# Nanobody variants against a bacterial RelE/ParE family toxin

A phenylalanine on a strand near the N-terminus marks this site on a bacterial RelE/ParE family toxin, part of a type II toxin-antitoxin system. Just beyond it lie a glutamate, a threonine and a helical serine, while other strands contribute aliphatic side chains.

Target sequence: MSGRYRIFETSQFLEKLEHQGFKGRKEKIKLKLAEYVYPQLKEEPHYGLNIKKLHGKYNEVWRYRIGDWRFFYSIDEKEKILSMLTVKERGESY

Starting nanobody (VHH) sequence: EVQLLESGGGLVQPGGSLRLSCAASGFTFRRYEMSWVRQAPGKGPEWVSGILGNGSFTYYADSVKGRFTISRDNSKNTLYLQMNSLRAEDTAVYYCARVEPGVDEGRKAYRGQGTLVTVSS

Co-folded model of the target and the binder:
């Protein structure tokens, strides 16, 4: 019964992972996504200790925090699609 | 069968505008992120822009930000790229691409045959 939501990795998200600031850590980030982030988000993307819905200009964006990384995603409730928009490090501007 | 057909390319002067279209069929269009990718002569492919399936977010490469606008009409299964303030370096074959789902589904890339944009004085 897991997998209520399908996860899409957007072109922007993938491009961010290939940029110089993240490229050397891409495999570590992928491991965190597979082991922790995606299993949780597929089951329940709205609530959790690591999950926050953003406000203001980011009103339709959610943030998942793990270690030094913050993952930003949106939810299409009609299609049950969760889209990974970007990733930022702790201290990086939103 | 997935089909993507680009159109709207042509010859244009620097500073000019073009609007590209991509007709999609063979899949549930609204469920997929779509993107534009371009390939200049003698160079590798360059991602240009993307848009979520429901259209709620758009994103652009730095090289085209402020000049290009991606959009979609899910009732017509059509993706668009409005290109303004064109420059010689925008000369390329432009491809419409369907972005495949994430890590647990594997990856495939579908793109059309492309449409040539030439920006020349």
């Amino acid at each position: 019964m897991s997998g209520r939501y399908r996860i899409f990795e957007t072109s922007q998200f993938l491009e961010k992972l290939e940029h110089q600031g993240f490229k050397g850590r891409k495999e570590k980030i992928k491991l965190k996504l597979a082991e922790y982030v995606y299993p949780q988000l597929k089951e329940e993307p709205h609530y959790g200790l690591n999950i926050k819905k953003l406000h203001g200009k980011y009103n339709e964006v959610w943030r998942y925090r793990i270690g030094d990384w913050r993952f930003f995603y949106s939810i299409d409730e009609k299609e049950k699609i969760l889209s990974m928009l970007t990733v930022k490090e702790r201290g990086e501007s939103y | 069968e997935v089909q993507l057909l680009e159109s709207g390319g042509g010859l244009v002067q620097p500073g000019g505008s073009l609007r590209l279209s991509c007709a999609a069929s063979g899949f549930t269009f609204r469920r997929y992120e779509m993107s534009w990718v371009r390939q200049a002569p003698g160079k590798g492919p360059e991602w240009v822009s993307g848009i979520l399936g429901n259209g709620s977010f758009t994103y652009y490469a730095d090289s085209v930000k402020g000049r290009f606008t991606i959009s979609r009409d899910n009732s017509k299964n059509t993706l668009y790229l409005q290109m303004n303030s064109l420059r010689a370096e925008d000369t390329a074959v432009y491809y419409c691409a369907r972005v495949e789902p994430g890590v647990d589904e594997g990856r495939k890339a579908y793109r059309g045959q492309g449409t040539l944009v030439t920006v020349s004085s």

Everything said here about structures and binding comes from computational prediction, not measurement. Residues are numbered sequentially along each chain, without an antibody numbering scheme.

In the starting model, the binder's CDR3 runs alongside that phenylalanine, target F8. CDR1 reaches target S11 and E79, and CDR2 covers target V61, S83 and L85. Each variant is compared with the parent sequence, meaning the best design up to that point.

## R107N

The R107N variant ranks lower than the starting design. In the parent sequence, R107 in CDR3 forms a salt bridge with target E9. Asparagine is shorter and neutral, so losing that pairing is the likely cost, although the variant cannot be placed on the target reliably enough to tell.

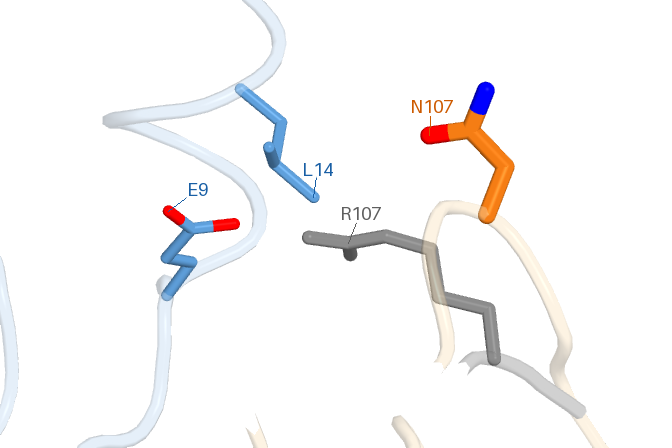
R107N laid onto the parent pose near target E9 and L14, with the old side chain gray, the new one orange and target residues blue. Only one of the repeated predictions is pictured each time, with dashes for its possible hydrogen bonds; some don't hold up in repeat predictions, and the text doesn't count them.

## Y59N

Y59N, in CDR2, is also expected to hurt. The tyrosine lies against target T10 and Q12, and with asparagine the model settles on no convincing binding mode. A small amide probably cannot cover this surface as a flat ring does.

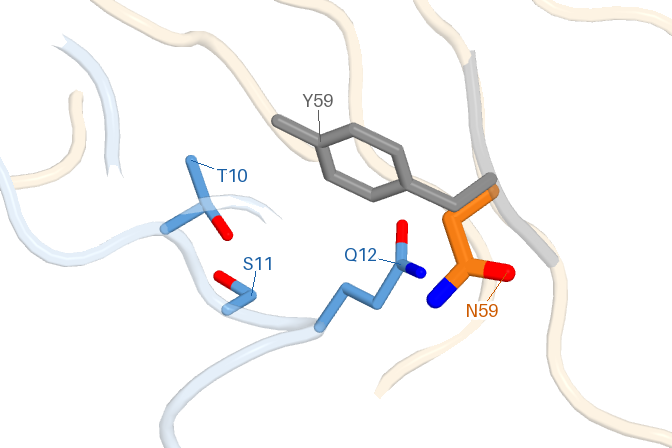
Y59N with target T10, S11 and Q12.

## R31W

Predicted binding is much weaker with R31W. The CDR1 arginine sits near the like-charged target R6, but it also pairs with target E79 and rests against I81. The variant's pose is uncertain; presumably, relieving the repulsion does not make up for trading a salt bridge for a bulky, neutral indole.

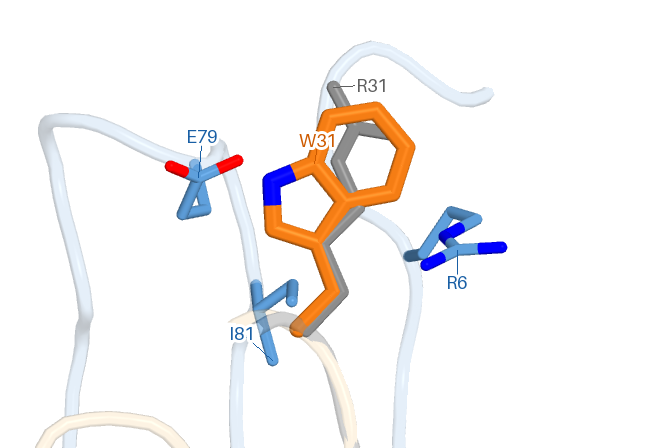
R31W laid onto the parent pose, with target R6, E79 and I81.

## E33Y

E33Y underperforms badly in silico. The CDR1 glutamate fits against target T10 and S11, hydrogen bonding to both the backbone and the side chain of the serine. No dependable complex emerges with tyrosine, which is probably too large for this spot and cannot accept hydrogen bonds as a carboxylate does.

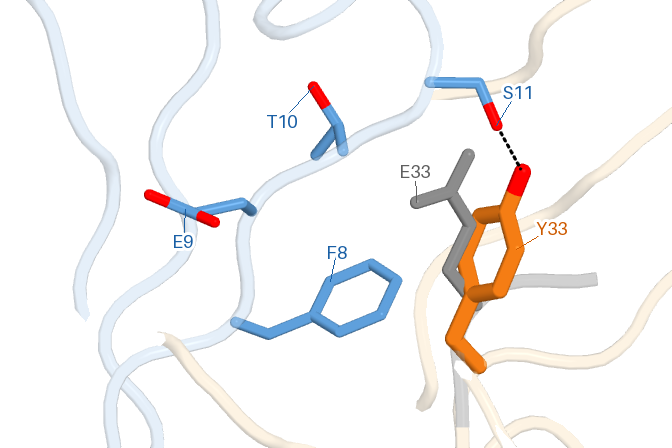
E33Y with target F8, E9, T10 and S11.

## P101G

P101G ranks far higher and becomes the new parent sequence. The CDR3 proline leans on target F8, which glycine only grazes. In exchange, binder V103 gains a backbone hydrogen bond and packing with target I7, and binder R31 settles against target E79. Removing the proline's constraint seems to let CDR3 align with the target strand, which may matter more than the contact given up.

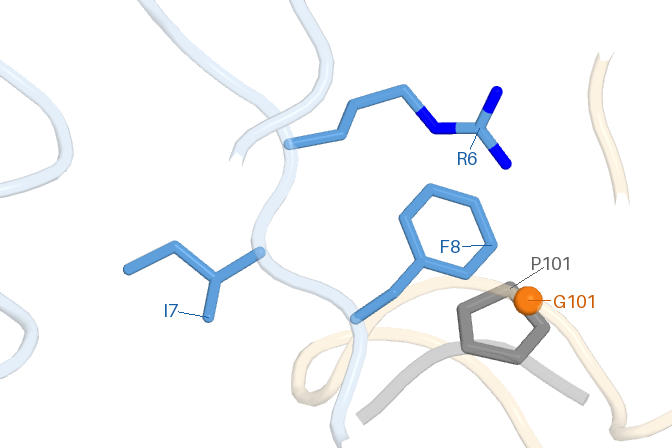
P101G with target R6, I7 and F8.

## E33R

On the P101G background, E33R is predicted to be severely damaging. The glutamate that accepts hydrogen bonds from target S11 gives way to a long, positive donor, and the binder no longer has a well-defined placement. Together with E33Y, this suggests that the position needs a fairly compact acceptor.

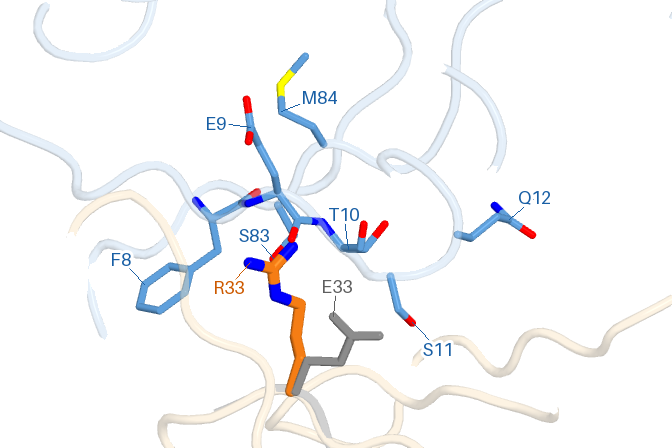
E33R laid onto the parent pose, with target F8 through Q12, S83 and M84.

## D104Y

D104Y underperforms the parent sequence in silico. The CDR3 aspartate forms a salt bridge with target K42, whereas tyrosine finds no lasting partner. Binder V103 also loses its backbone hydrogen bond to target I7, and binder R31 its packing against target E79 and I81. The cost may therefore include a shift in how the loops sit, as well as the missing charge.

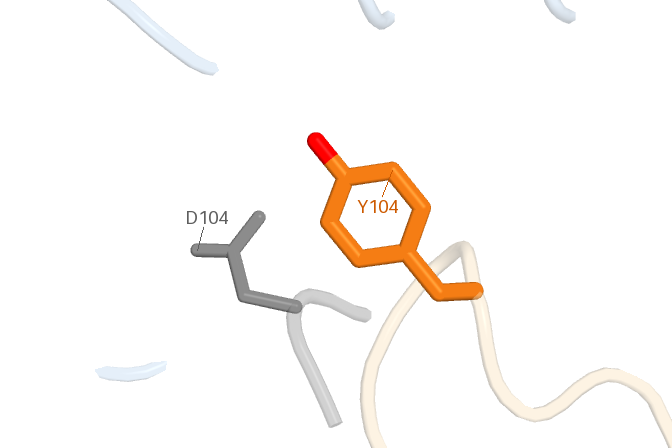
D104Y, with the parent binder laid onto the new pose and no target residue near enough to draw.

## E100G

Predicted binding is stronger with E100G, which is carried forward alongside P101G. The glutamate only brushes target F8, and glycine is just as marginal against F8, E9 and L14, so direct contacts do not explain the gain. CDR3 may benefit from more backbone freedom, or from shedding a negative charge near target E9.

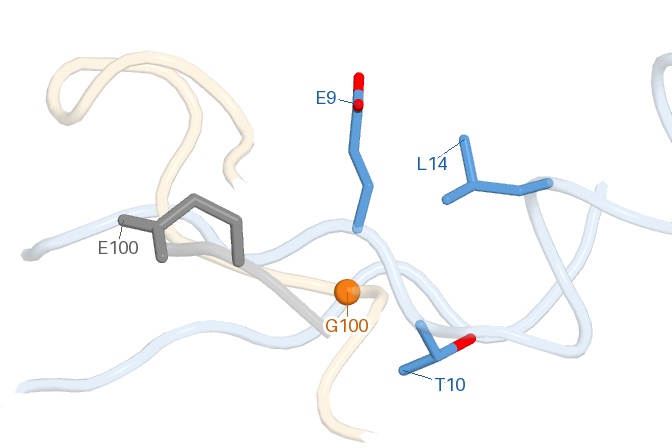
E100G, with the parent binder laid onto the new pose beside target E9, T10 and L14.

## F57P

F57P ranks far below the parent sequence. The CDR2 phenylalanine covers target V61 and S74, while proline scarcely reaches L85. The binder's framework residue W47 also loses its hydrogen bond to target S11 and its packing against S11 and E15. Proline restricts the backbone and lacks an amide hydrogen, so it plausibly distorts CDR2 and unsettles the neighbouring interface.

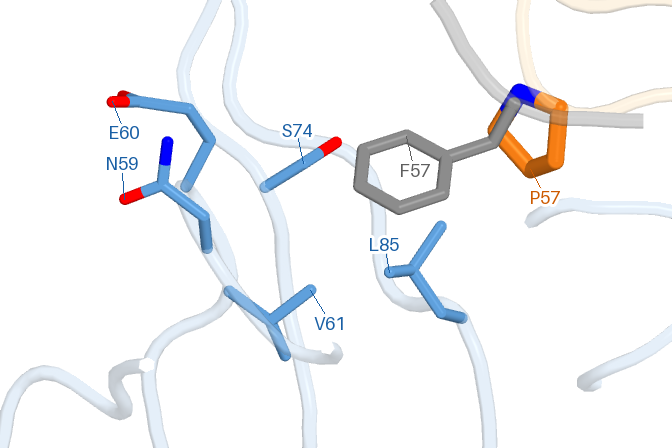
F57P with target N59, E60, V61, S74 and L85.

## G102Y

G102Y outperforms the parent sequence in silico and is kept, giving E100G/P101G/G102Y. Glycine merely skims target I7 and F8, but tyrosine packs against R6, F8 and I81. An aromatic ring suits a patch made of a phenyl group, a branched hydrocarbon and an arginine's long side chain, and filling it probably accounts for the gain.

Elsewhere, binder E33 now contacts target F8, binder S35 hydrogen bonds to target S11, and binder G101 makes a backbone hydrogen bond with target E9. Binder R31 escapes the nearby charge of target R6 but loses its packing against E79, and binder D104 gives up its salt bridge with target K42.

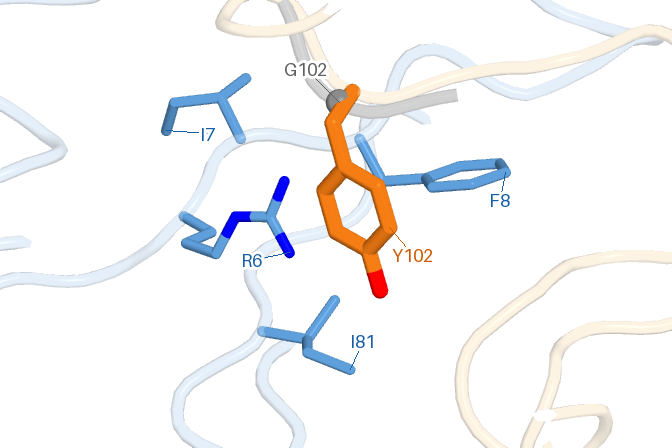
G102Y with target R6, I7, F8 and I81.

## Y59H

Y59H is predicted to be tolerated, with no clear gain, so the parent sequence stays. Tyrosine now contacts target Q12 and L85, and histidine keeps only Q12. Binder S35 and W47 loosen around target S11 and binder R31 again approaches target R6, while binder R30 and N54 gain packing against target E79 and D76, respectively. Given the result with asparagine, a ring seems useful here, even a small one.

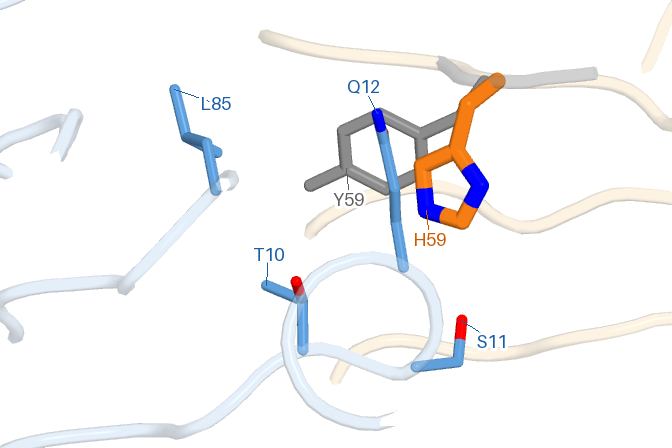
Y59H with target T10, S11, Q12 and L85.

## V103I

The V103I variant ranks about level with the parent sequence and is not adopted. Isoleucine preserves the backbone hydrogen bond to target I7 and the packing against I7, E9 and Y38, and binder R30 picks up contact with target E79. Both side chains are β-branched and hydrophobic, and the extra carbon apparently adds little.

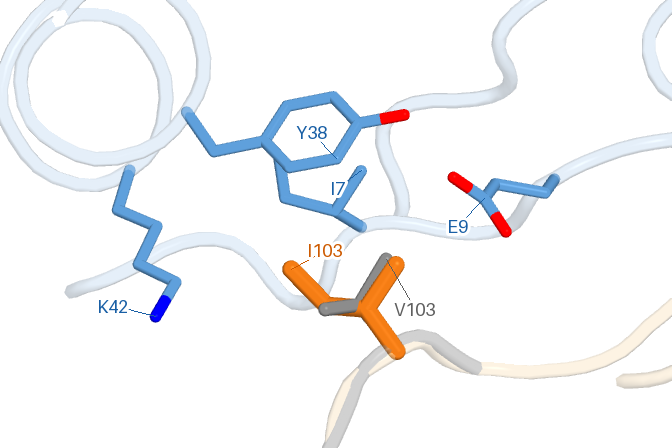
V103I with target I7, E9, Y38 and K42.

## V99Y

Predicted binding is essentially unchanged by V99Y, and valine is retained. Either residue at this CDR3 position rests against target S11, though the variant loses the hydrogen bond from binder S35 to that serine. There appears to be room for a ring, but it finds no new partner.

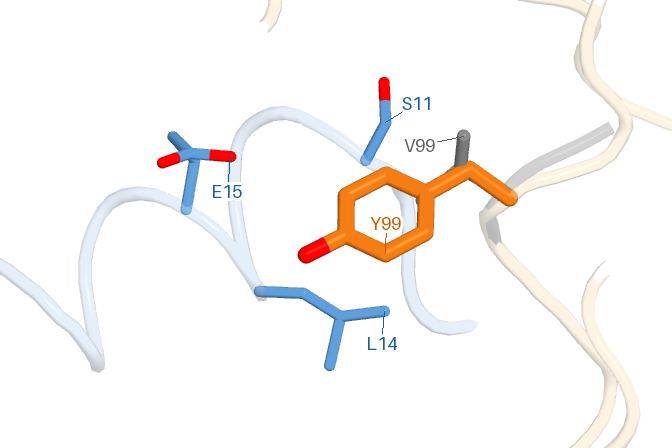
V99Y with target S11, L14 and E15.

## S56V

S56V is expected neither to help nor to hurt, and is set aside. Neither serine nor valine at this CDR2 position engages the target consistently. The changes elsewhere are mixed: packing is gained at target E79 and D76, binder W47 loses packing against target S11, and binder R31 comes near target R6.

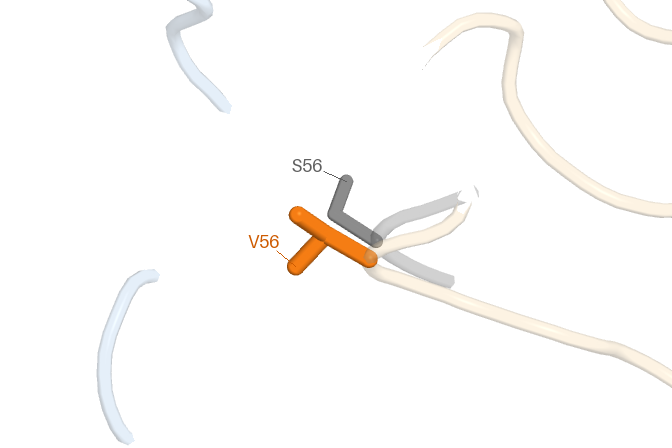
S56V, with no target residue near enough to draw.

## F57Q

F57Q performs about as well as the parent sequence in silico, and phenylalanine stays. The ring lies across target E60, V61, S74 and L85, whereas glutamine makes only glancing contact with N59, V61, S74 and L85. Binder N54 gains packing against target D76, and binder W47 loses it at target S11. Since the ring's contacts seem dispensable, the damage from F57P more likely reflects proline's effect on the backbone.

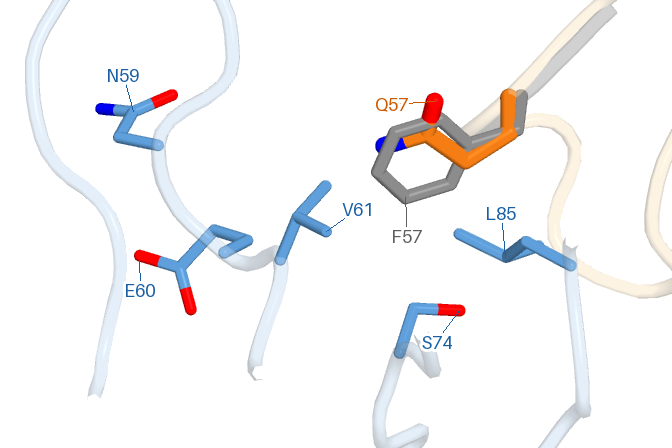
F57Q with target N59, E60, V61, S74 and L85.

## Y102F

The Y102F mutation is predicted to be neutral and is not carried forward. Phenylalanine meets target R6, F8 and I81 just as tyrosine does. This isolates the hydroxyl and suggests that the benefit of G102Y comes from the ring.

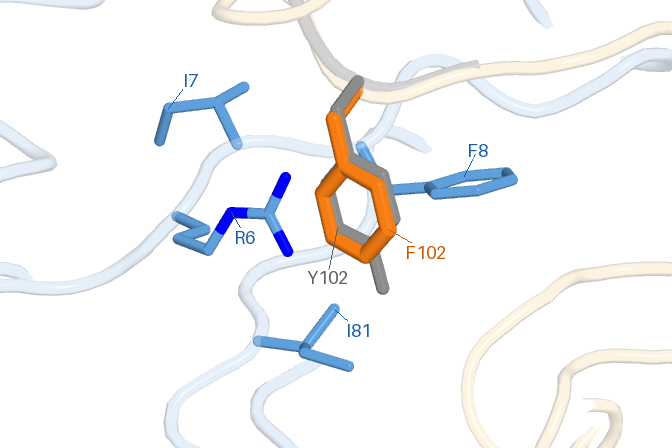
Y102F with target R6, I7, F8 and I81.

## Y59F

With Y59F the ranking hardly moves, so the parent sequence stands. Phenylalanine keeps the contacts with target Q12 and L85 and adds T10, while binder L52 loses contact with target L85. Tyrosine, histidine and phenylalanine all serve where asparagine falls short, which points to a need for a flat ring, with or without a hydroxyl.

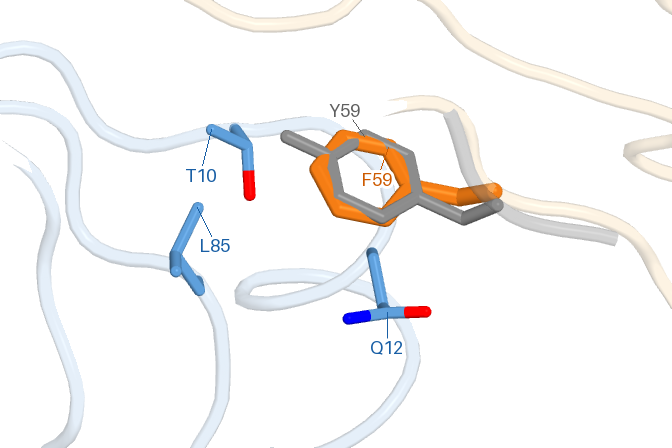
Y59F with target T10, Q12 and L85.

## L52T

L52T is predicted to be tolerated, without an advantage that would displace leucine. The CDR2 leucine sits against target S83 and L85, and threonine retains only a faint contact with L85. As with F57Q, thinning the packing on this side of the interface appears to cost little.

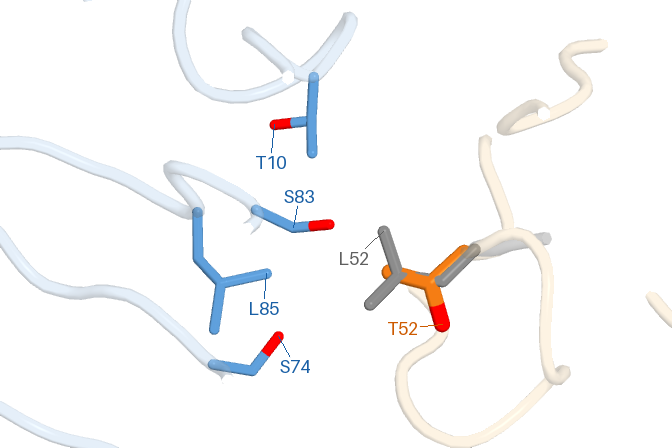
L52T with target T10, S74, S83 and L85.

## E100G/P101G/G102Y

The best design overall is E100G/P101G/G102Y, which ranks far higher than the start and has a confidently predicted interface.

Its sequence: EVQLLESGGGLVQPGGSLRLSCAASGFTFRRYEMSWVRQAPGKGPEWVSGILGNGSFTYYADSVKGRFTISRDNSKNTLYLQMNSLRAEDTAVYYCARVGGYVDEGRKAYRGQGTLVTVSS

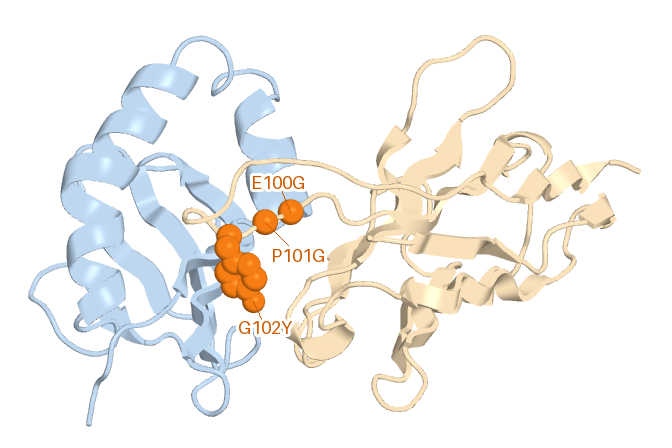
The whole E100G/P101G/G102Y complex, with the target pale blue, the binder pale orange and the side chains that differ from the start as orange spheres.

## What this target wants from a binder

The predictions favor a CDR3 that lies along the target strand around F8, with backbone hydrogen bonds from binder G101 to target E9 and from binder V103 to target I7. In the binder, that means glycines at 100 and 101, tyrosine or phenylalanine at 102, and valine or isoleucine at 103.

Around this core, the models favor polar complementarity. Binder E33 holds target S11, supported by binder S35 and W47. Binder R30 and R31 pair with target E79, binder R107 with target E9, and, in the best design, binder D104 and E105 with target R6. CDR2 is more forgiving: it prefers a ring at 59 but accepts threonine at 52, valine at 56 or glutamine at 57.

The predictions argue against proline at binder positions 57 and 101, tyrosine or arginine in place of E33, asparagine at 59, and the neutral replacements tried for the salt-bridging R31, D104 and R107.